The target is a bacterial protein containing a DUF503 domain. The site is the face of a helix, together with the loop and strand that follow it, and the binder is a nanobody. Whether each change raises or lowers binding is a computer prediction, as is every structure, with no experiment to confirm it.

Target sequence: MMIGLLEIDLFSEQFHSLKEKRRLLSSLKERLKHKFNIAVVESAYQDLWQQAQLSVVSLGPNRSILENTFKQIEDFIFLNYALQISKINIRYF

Starting nanobody: QVQLVESGGGLVQAGGSLRLSCAASGLSGIISYAGWFRQAPGKEREFVAAIKSNGKAYYADSVKGRFTISRDNSKNTQYLQMNSLKPEDTAVYYCAALFTYSGRRGGARSYWGQGTQVTVSS

Structure prediction before any mutation:
Amino acid sequence: MMIGLLEIDLFSEQFHSLKEKRRLLSSLKERLKHKFNIAVVESAYQDLWQQAQLSVVSLGPNRSILENTFKQIEDFIFLNYALQISKINIRYF
Amino acid sequence: QVQLVESGGGLVQAGGSLRLSCAASGLSGIISYAGWFRQAPGKEREFVAAIKSNGKAYYADSVKGRFTISRDNSKNTQYLQMNSLKPEDTAVYYCAALFTYSGRRGGARSYWGQGTQVTVSS
Repeated sequence: MMIGLLEIDLFSEQFHSLKEKRRLLSSLKERLKHKFNIAVVESAYQDLWQQAQLSVVSLGPNRSILENTFKQIEDFIFLNYALQISKINIRYF
Repeated sequence: QVQLVESGGGLVQAGGSLRLSCAASGLSGIISYAGWFRQAPGKEREFVAAIKSNGKAYYADSVKGRFTISRDNSKNTQYLQMNSLKPEDTAVYYCAALFTYSGRRGGARSYWGQGTQVTVSS
């Protein structure tokens, strides 16, 4: 049994207010929670309108399954949202 | 250090065709997805097409059957063939790529081009 933490830094020049950012992030978080068995929060840059960090936690039987889940999350973001993924950090416990 | 440069945009009549190119330079990883997004005036940027490193392609419903994405791995270049163009295809088209890094830098990062204008006249 293993815990994985995925931290994703996101950027979009399209956000012109915090309200726009929060609407998109709320949609993204909702869809991620619906599609994956995870917990997700905005974990940094809450006061910046063009930047965000999402932190995702998942529990799984081994590292390979967690790595696959996180790869699918990265792909989902890339395919469904016009957001730049500027940094990915992954830790296992 | 990674740069993506689009080319091939322009003005075309409805029903016409256009081929967009996107050349990648400064590579330090493997491109796991290459893709195209577009933004029409007053609209949000939207997904158009992507191709995975294994050759599987994905399309937005609005372009399926009309657009074809491809890659030339030897040139680090991706292409979007756009056929049967409609006025609603008018937008700035952005290429994007999702890089996967192995070894000590592990993880993923996406990069975006500056965009190329496509205008479809009726």

Numbering runs sequentially along each chain, with no antibody scheme. The binder's Y33, A96, L98 and S110 gather around the target's F78, while its framework meets the target's loop near A82. Each trial makes one or more swaps in the parent sequence, the best design up to that point.

The first trial is L98I+S110E, in CDR3. Both original residues rest against the target's F78, and S110 also pairs backbone to backbone with the target's I85. Once these swaps are made, the predicted interaction is undermined. No reliable pose emerges, so there are no new contacts to read, and neither swap can be blamed alone.

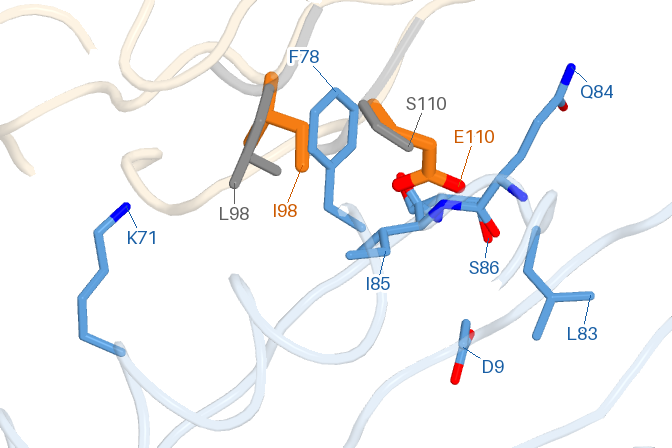
L98I+S110E laid onto the earlier pose near the target's F78 and I85, with old side chains gray, new ones orange and target residues blue. Throughout, dashed lines are the polar contacts of just the one model drawn; the text goes by what most predictions agree on, which may be fewer bonds.

S110Q changes only that serine between the target's F78 and I85. The short version: likely worse binding. The pose is again uncertain, though one possibility is that glutamine is too long for a spot where the backbones meet.

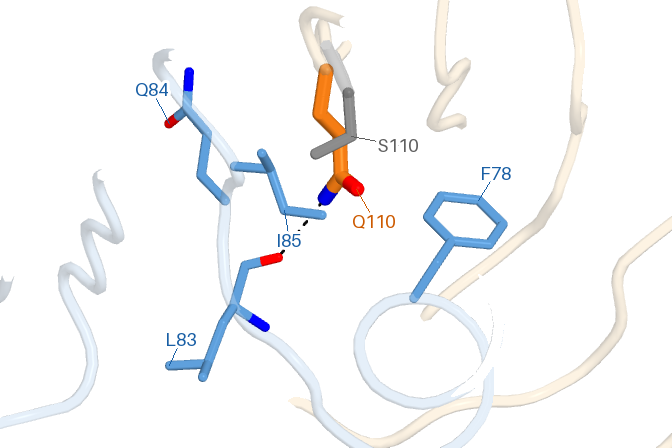
S110Q beside the target's F78, L83, Q84 and I85.

S32R+G106N alters CDR1, where S32 hydrogen-bonds to the target's K71, and CDR3, where G106 has no lasting contact. Predicted affinity goes sharply up. R32 forms salt bridges with the target's E74 and D75, while N106 only grazes its I88. Matching an acidic patch with a positive charge is the likelier explanation, although the swaps are not separated. Both enter the parent sequence.

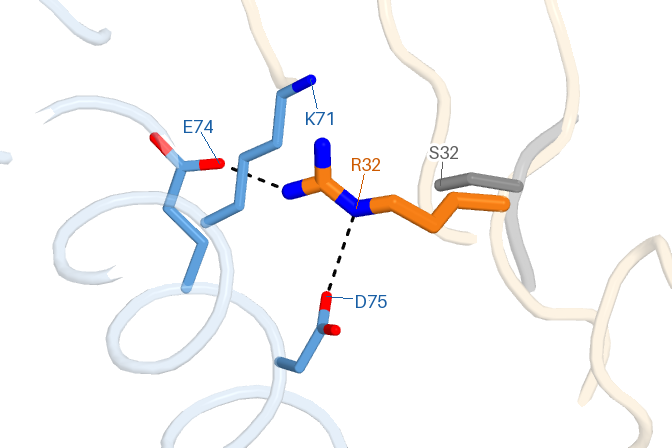
S32R with the target's K71, E74 and D75.

Y58V+S110Q pairs a swap at CDR2's Y58, which has no stable contact, with the loss of the serine beside the target's I85. In terms of predicted binding, this is a large step backward. The complex cannot be placed with confidence, and S110Q is the suspect given its earlier result.

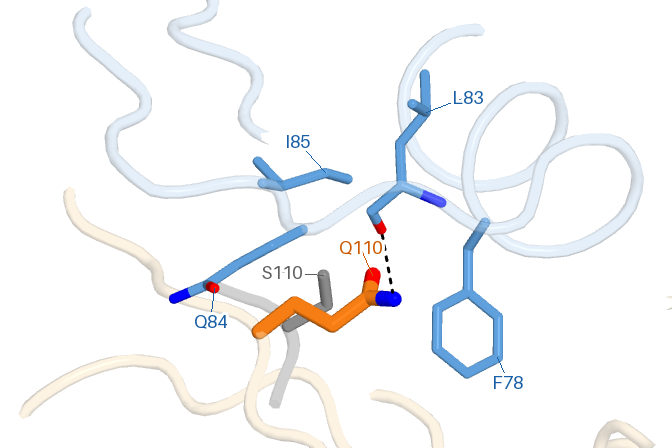
S110Q near the target's F78, L83, Q84 and I85.

In K52I+R109K, CDR2's K52 starts with no firm contact, while CDR3's R109 lies against the target's S86 and hydrogen-bonds to its backbone. If we introduce these swaps, we can expect much looser binding. I52 reaches the target's D75 and L79, but K109 drops the hydrogen bond, the pose shifts, and R32 loses its salt bridge to the target's D75. These losses may outweigh the added packing.

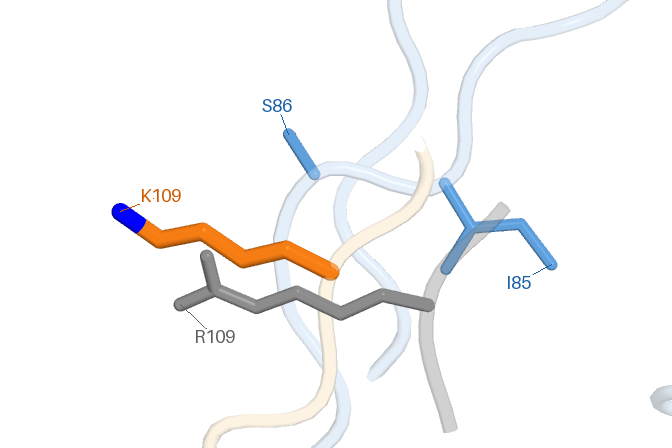
R109K beside the target's I85 and S86.

S53K+Y58V replaces CDR2 residues that make no consistent contact with the target. With both in place, the modelled interaction is strengthened. Neither new side chain settles against the target, so contacts do not explain the gain, though it adds to the suspicion that S110Q caused the earlier loss with Y58V. The parent sequence takes both swaps.

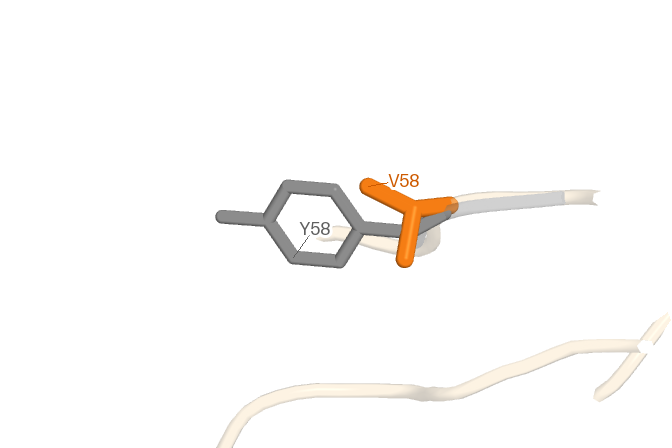
Y58V, with no target residue near enough to draw.

Y33H changes the CDR1 tyrosine that lies across the target's D75, F78 and L79. In brief, binding is likely worse. Histidine hydrogen-bonds to D75 but no longer reaches L79, suggesting that covering this hydrophobic surface matters more than a polar bond.

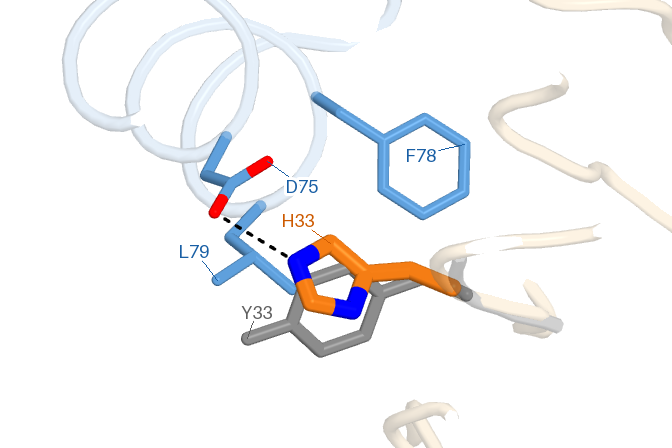
Y33H against the target's D75, F78 and L79.

N106V revisits the CDR3 asparagine that brushes the target's I88 and N89. Here computed affinity goes up. Valine nestles among the target's E67, F70, K71 and I90, and the backbones of the binder's G107 and A108 gain hydrogen bonds to the target's E74. A compact hydrophobic side chain probably anchors the loop between helix and strand. V106 joins the parent sequence.

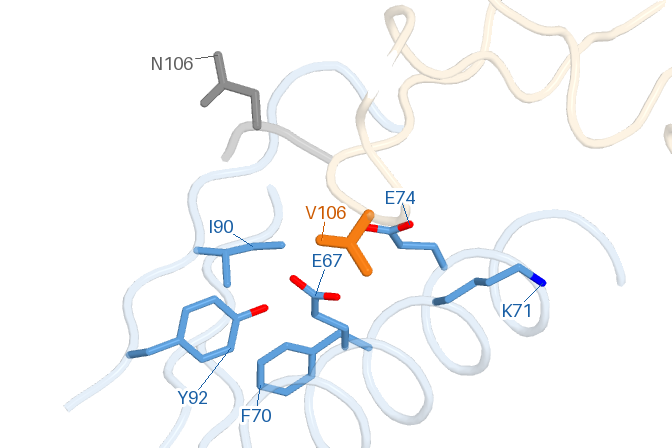
N106V among the target's E67, F70, K71 and I90, with the old binder laid onto the new pose.

A108Y enlarges the alanine whose backbone now bonds to the target's E74. For predicted binding, it is a major setback. Tyrosine lies against the target's S86 instead, and V106 loses touch with the target's E67, F70 and K71. The ring seems to rearrange the loop at the expense of its anchor.

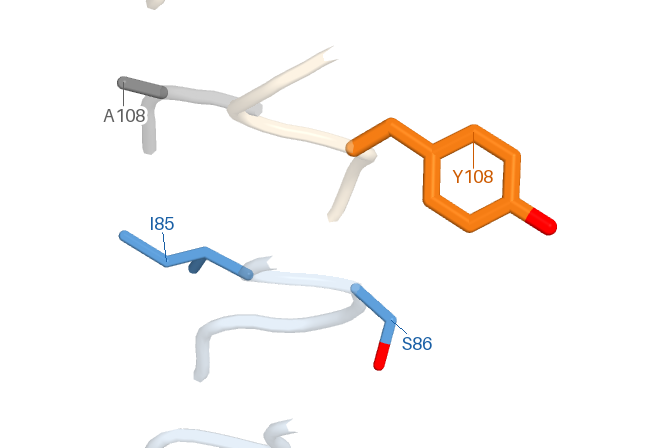
A108Y near the target's I85 and S86, with the old binder laid onto the new pose.

A108K+S110Q replaces that same alanine along with the serine paired to the target's I85. If we make both swaps, the model gives far looser binding. K108 only skims the target's strand, Q110 bonds to its backbone at L83 and I85, and the pose moves. Salt bridges from the binder's R32 to E74 and R105 to E67 disappear, plausibly because the loop cannot hold the longer side chains in its former shape.

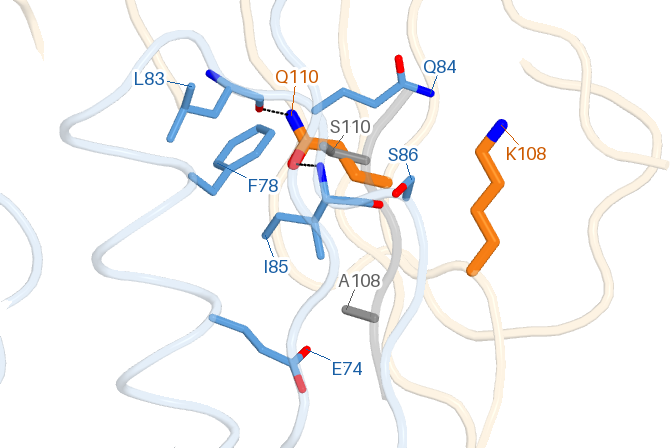
A108K+S110Q with the target's E74, F78, I85 and S86.

Y33I+A108K changes the tyrosine covering the target's D75, F78 and L79, plus the alanine at its E74. Once they are made, the computed interaction is weakened. Isoleucine keeps the tyrosine's partners, but K108 moves to the target's S86 and the pose shifts. The binder's R105 leaves the target's E67 and approaches its R63, a like charge, which may contribute to the loss.

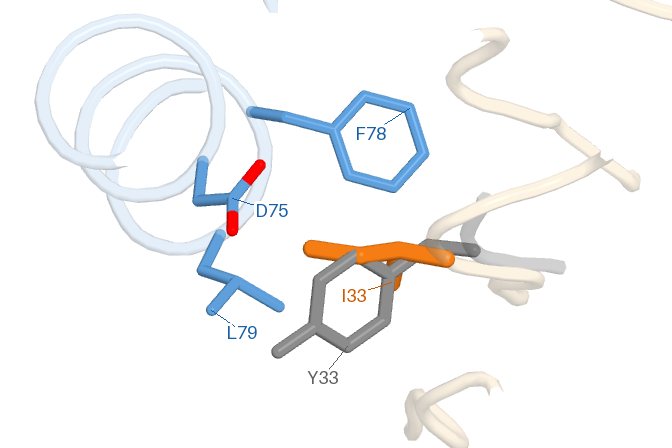
Y33I against the target's D75, F78 and L79.

K52I+V106N swaps a lysine with no regular contact and the valine seated by the target's F70 and I90. The short version: likely much worse binding. I52 finds no partner, N106 hydrogen-bonds to the target's N89 and I90, and G107 lets go of the target's E74. Polar bonds appear a poor substitute for the valine's packing, though K52I may share the blame.

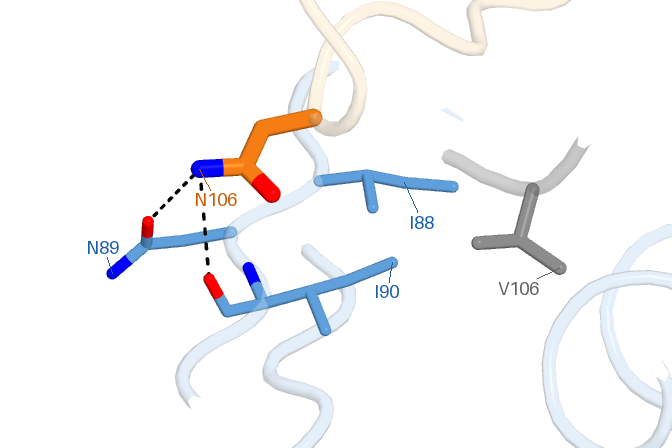
V106N by the target's I88, N89 and I90, with the old binder laid onto the new pose.

A108K now stands alone, replacing the alanine bonded to the target's E74. Predicted affinity goes down. Lysine again lands on the target's S86, the pose shifts, and V106 slips off the target's E67 and F70. Since tyrosine also dislodges V106, size is a likelier cause than charge. This swap could by itself account for the loss with Y33I+A108K.

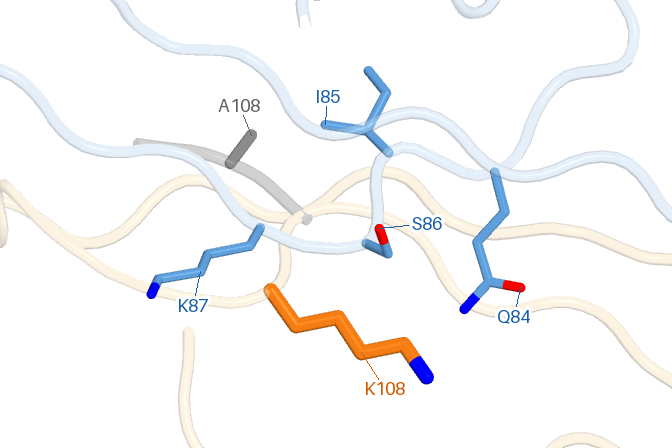
A108K along the target's Q84 to K87, with the old binder laid onto the new pose.

S110Q returns in the current parent sequence, where serine still touches the target's F78 and pairs with its I85. In terms of modelled binding, it is a long step backward. Glutamine keeps both contacts and adds a bond to the target's L83 backbone, so the contacts do not explain the drop. Crowding remains a guess.

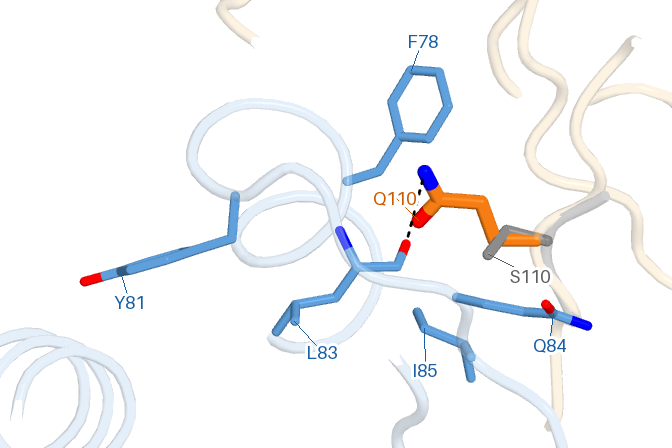
S110Q among the target's F78, Y81, L83 and I85.

Y33N puts a small polar residue in place of the ring spanning the target's D75, F78 and L79. If we introduce it, we should expect much weaker binding. Like histidine, asparagine hydrogen-bonds to D75 and gives up L79, and the binder's R105 also loses its salt bridge to the target's E67. Reduced hydrophobic cover again fits the result.

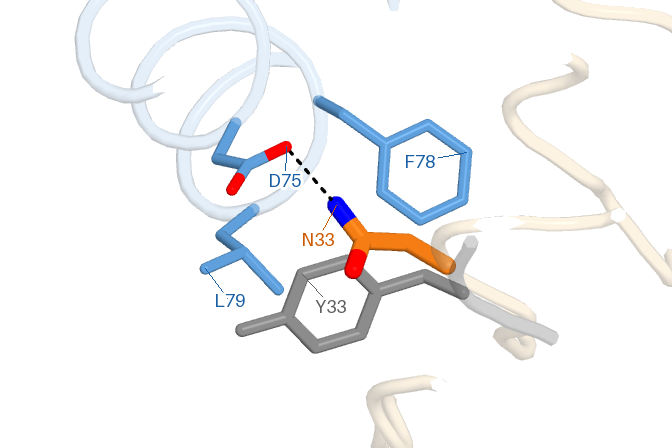
Y33N facing the target's D75, F78 and L79.

A50V+S110F enlarges CDR2's A50, in faint contact with the target's L79, and the serine at its F78 and I85. With these swaps, the predicted interaction is badly undermined. No dependable pose results. The effects cannot be separated, but every trial that enlarges S110 has fared worse.

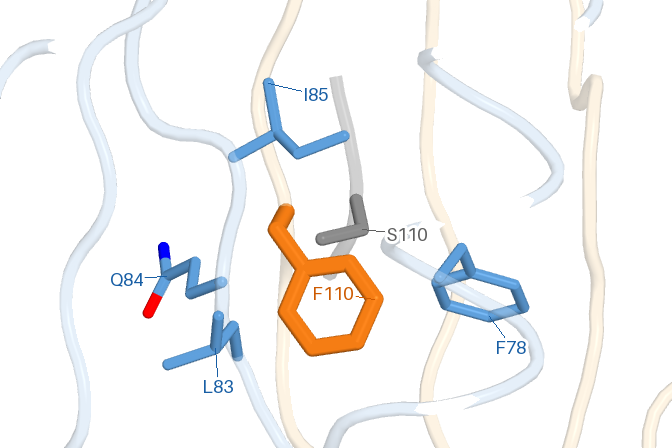
S110F near the target's F78, L83, Q84 and I85.

V58D+R109T replaces a valine that just grazes the target's L79 and an arginine resting on its S86. In short, binding is likely about unchanged. D58 makes no persistent contact, while T109 settles against the target's I85 and K87. Both positions may have some latitude, unless the effects cancel. The parent sequence stays as it is.

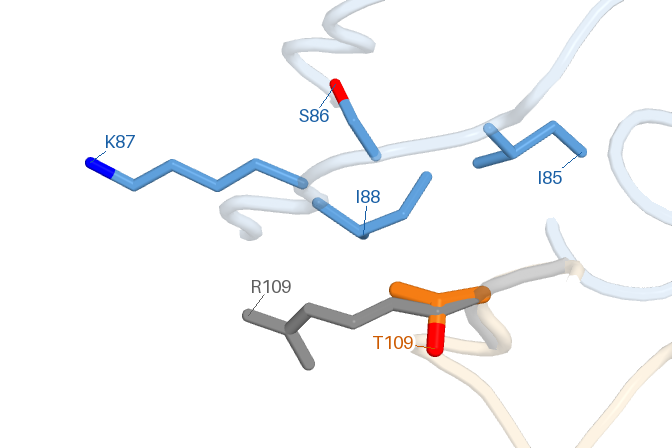
R109T along the target's I85 to I88.

The best design overall carries S32R+S53K+Y58V+G106V. It has a confidently modelled interface and is predicted to bind far better than the starting nanobody.

Final sequence: QVQLVESGGGLVQAGGSLRLSCAASGLSGIIRYAGWFRQAPGKEREFVAAIKKNGKAVYADSVKGRFTISRDNSKNTQYLQMNSLKPEDTAVYYCAALFTYSGRRVGARSYWGQGTQVTVSS

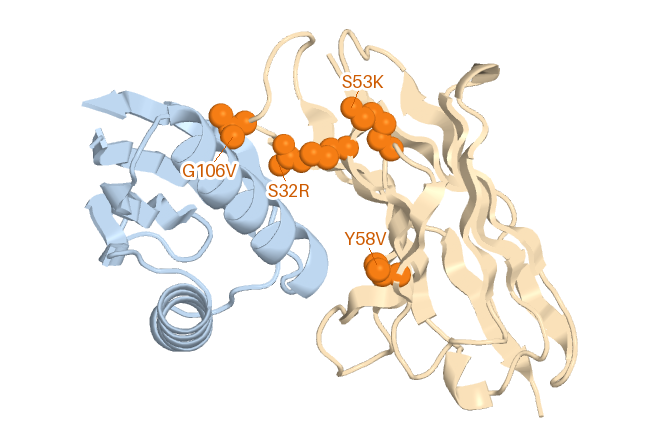
The whole final complex, with the target pale blue, the binder pale orange and the side chains that differ from the start as orange spheres.

For this target, the predictions favor a binder that covers F78 and L79 while meeting the helix's acidic residues with positive charge. On the binder, that means tyrosine at 33, supported by F37, F47, A96 and L98, with arginine at 32 facing the target's E74 and D75 and arginine at 105 facing its E67. Position 106 suits a compact hydrophobic residue against the target's F70 and I90. Positions 108 and 110 are best kept small, as alanine and serine, with their backbones bonded to the target's E74 and I85 respectively. The binder's K53 and V58 help as a pair, for reasons the contacts leave open.

The predictions disfavor larger side chains at binder positions 108 and 110, and polar replacements at 33 or 106 that trade hydrophobic packing for hydrogen bonds.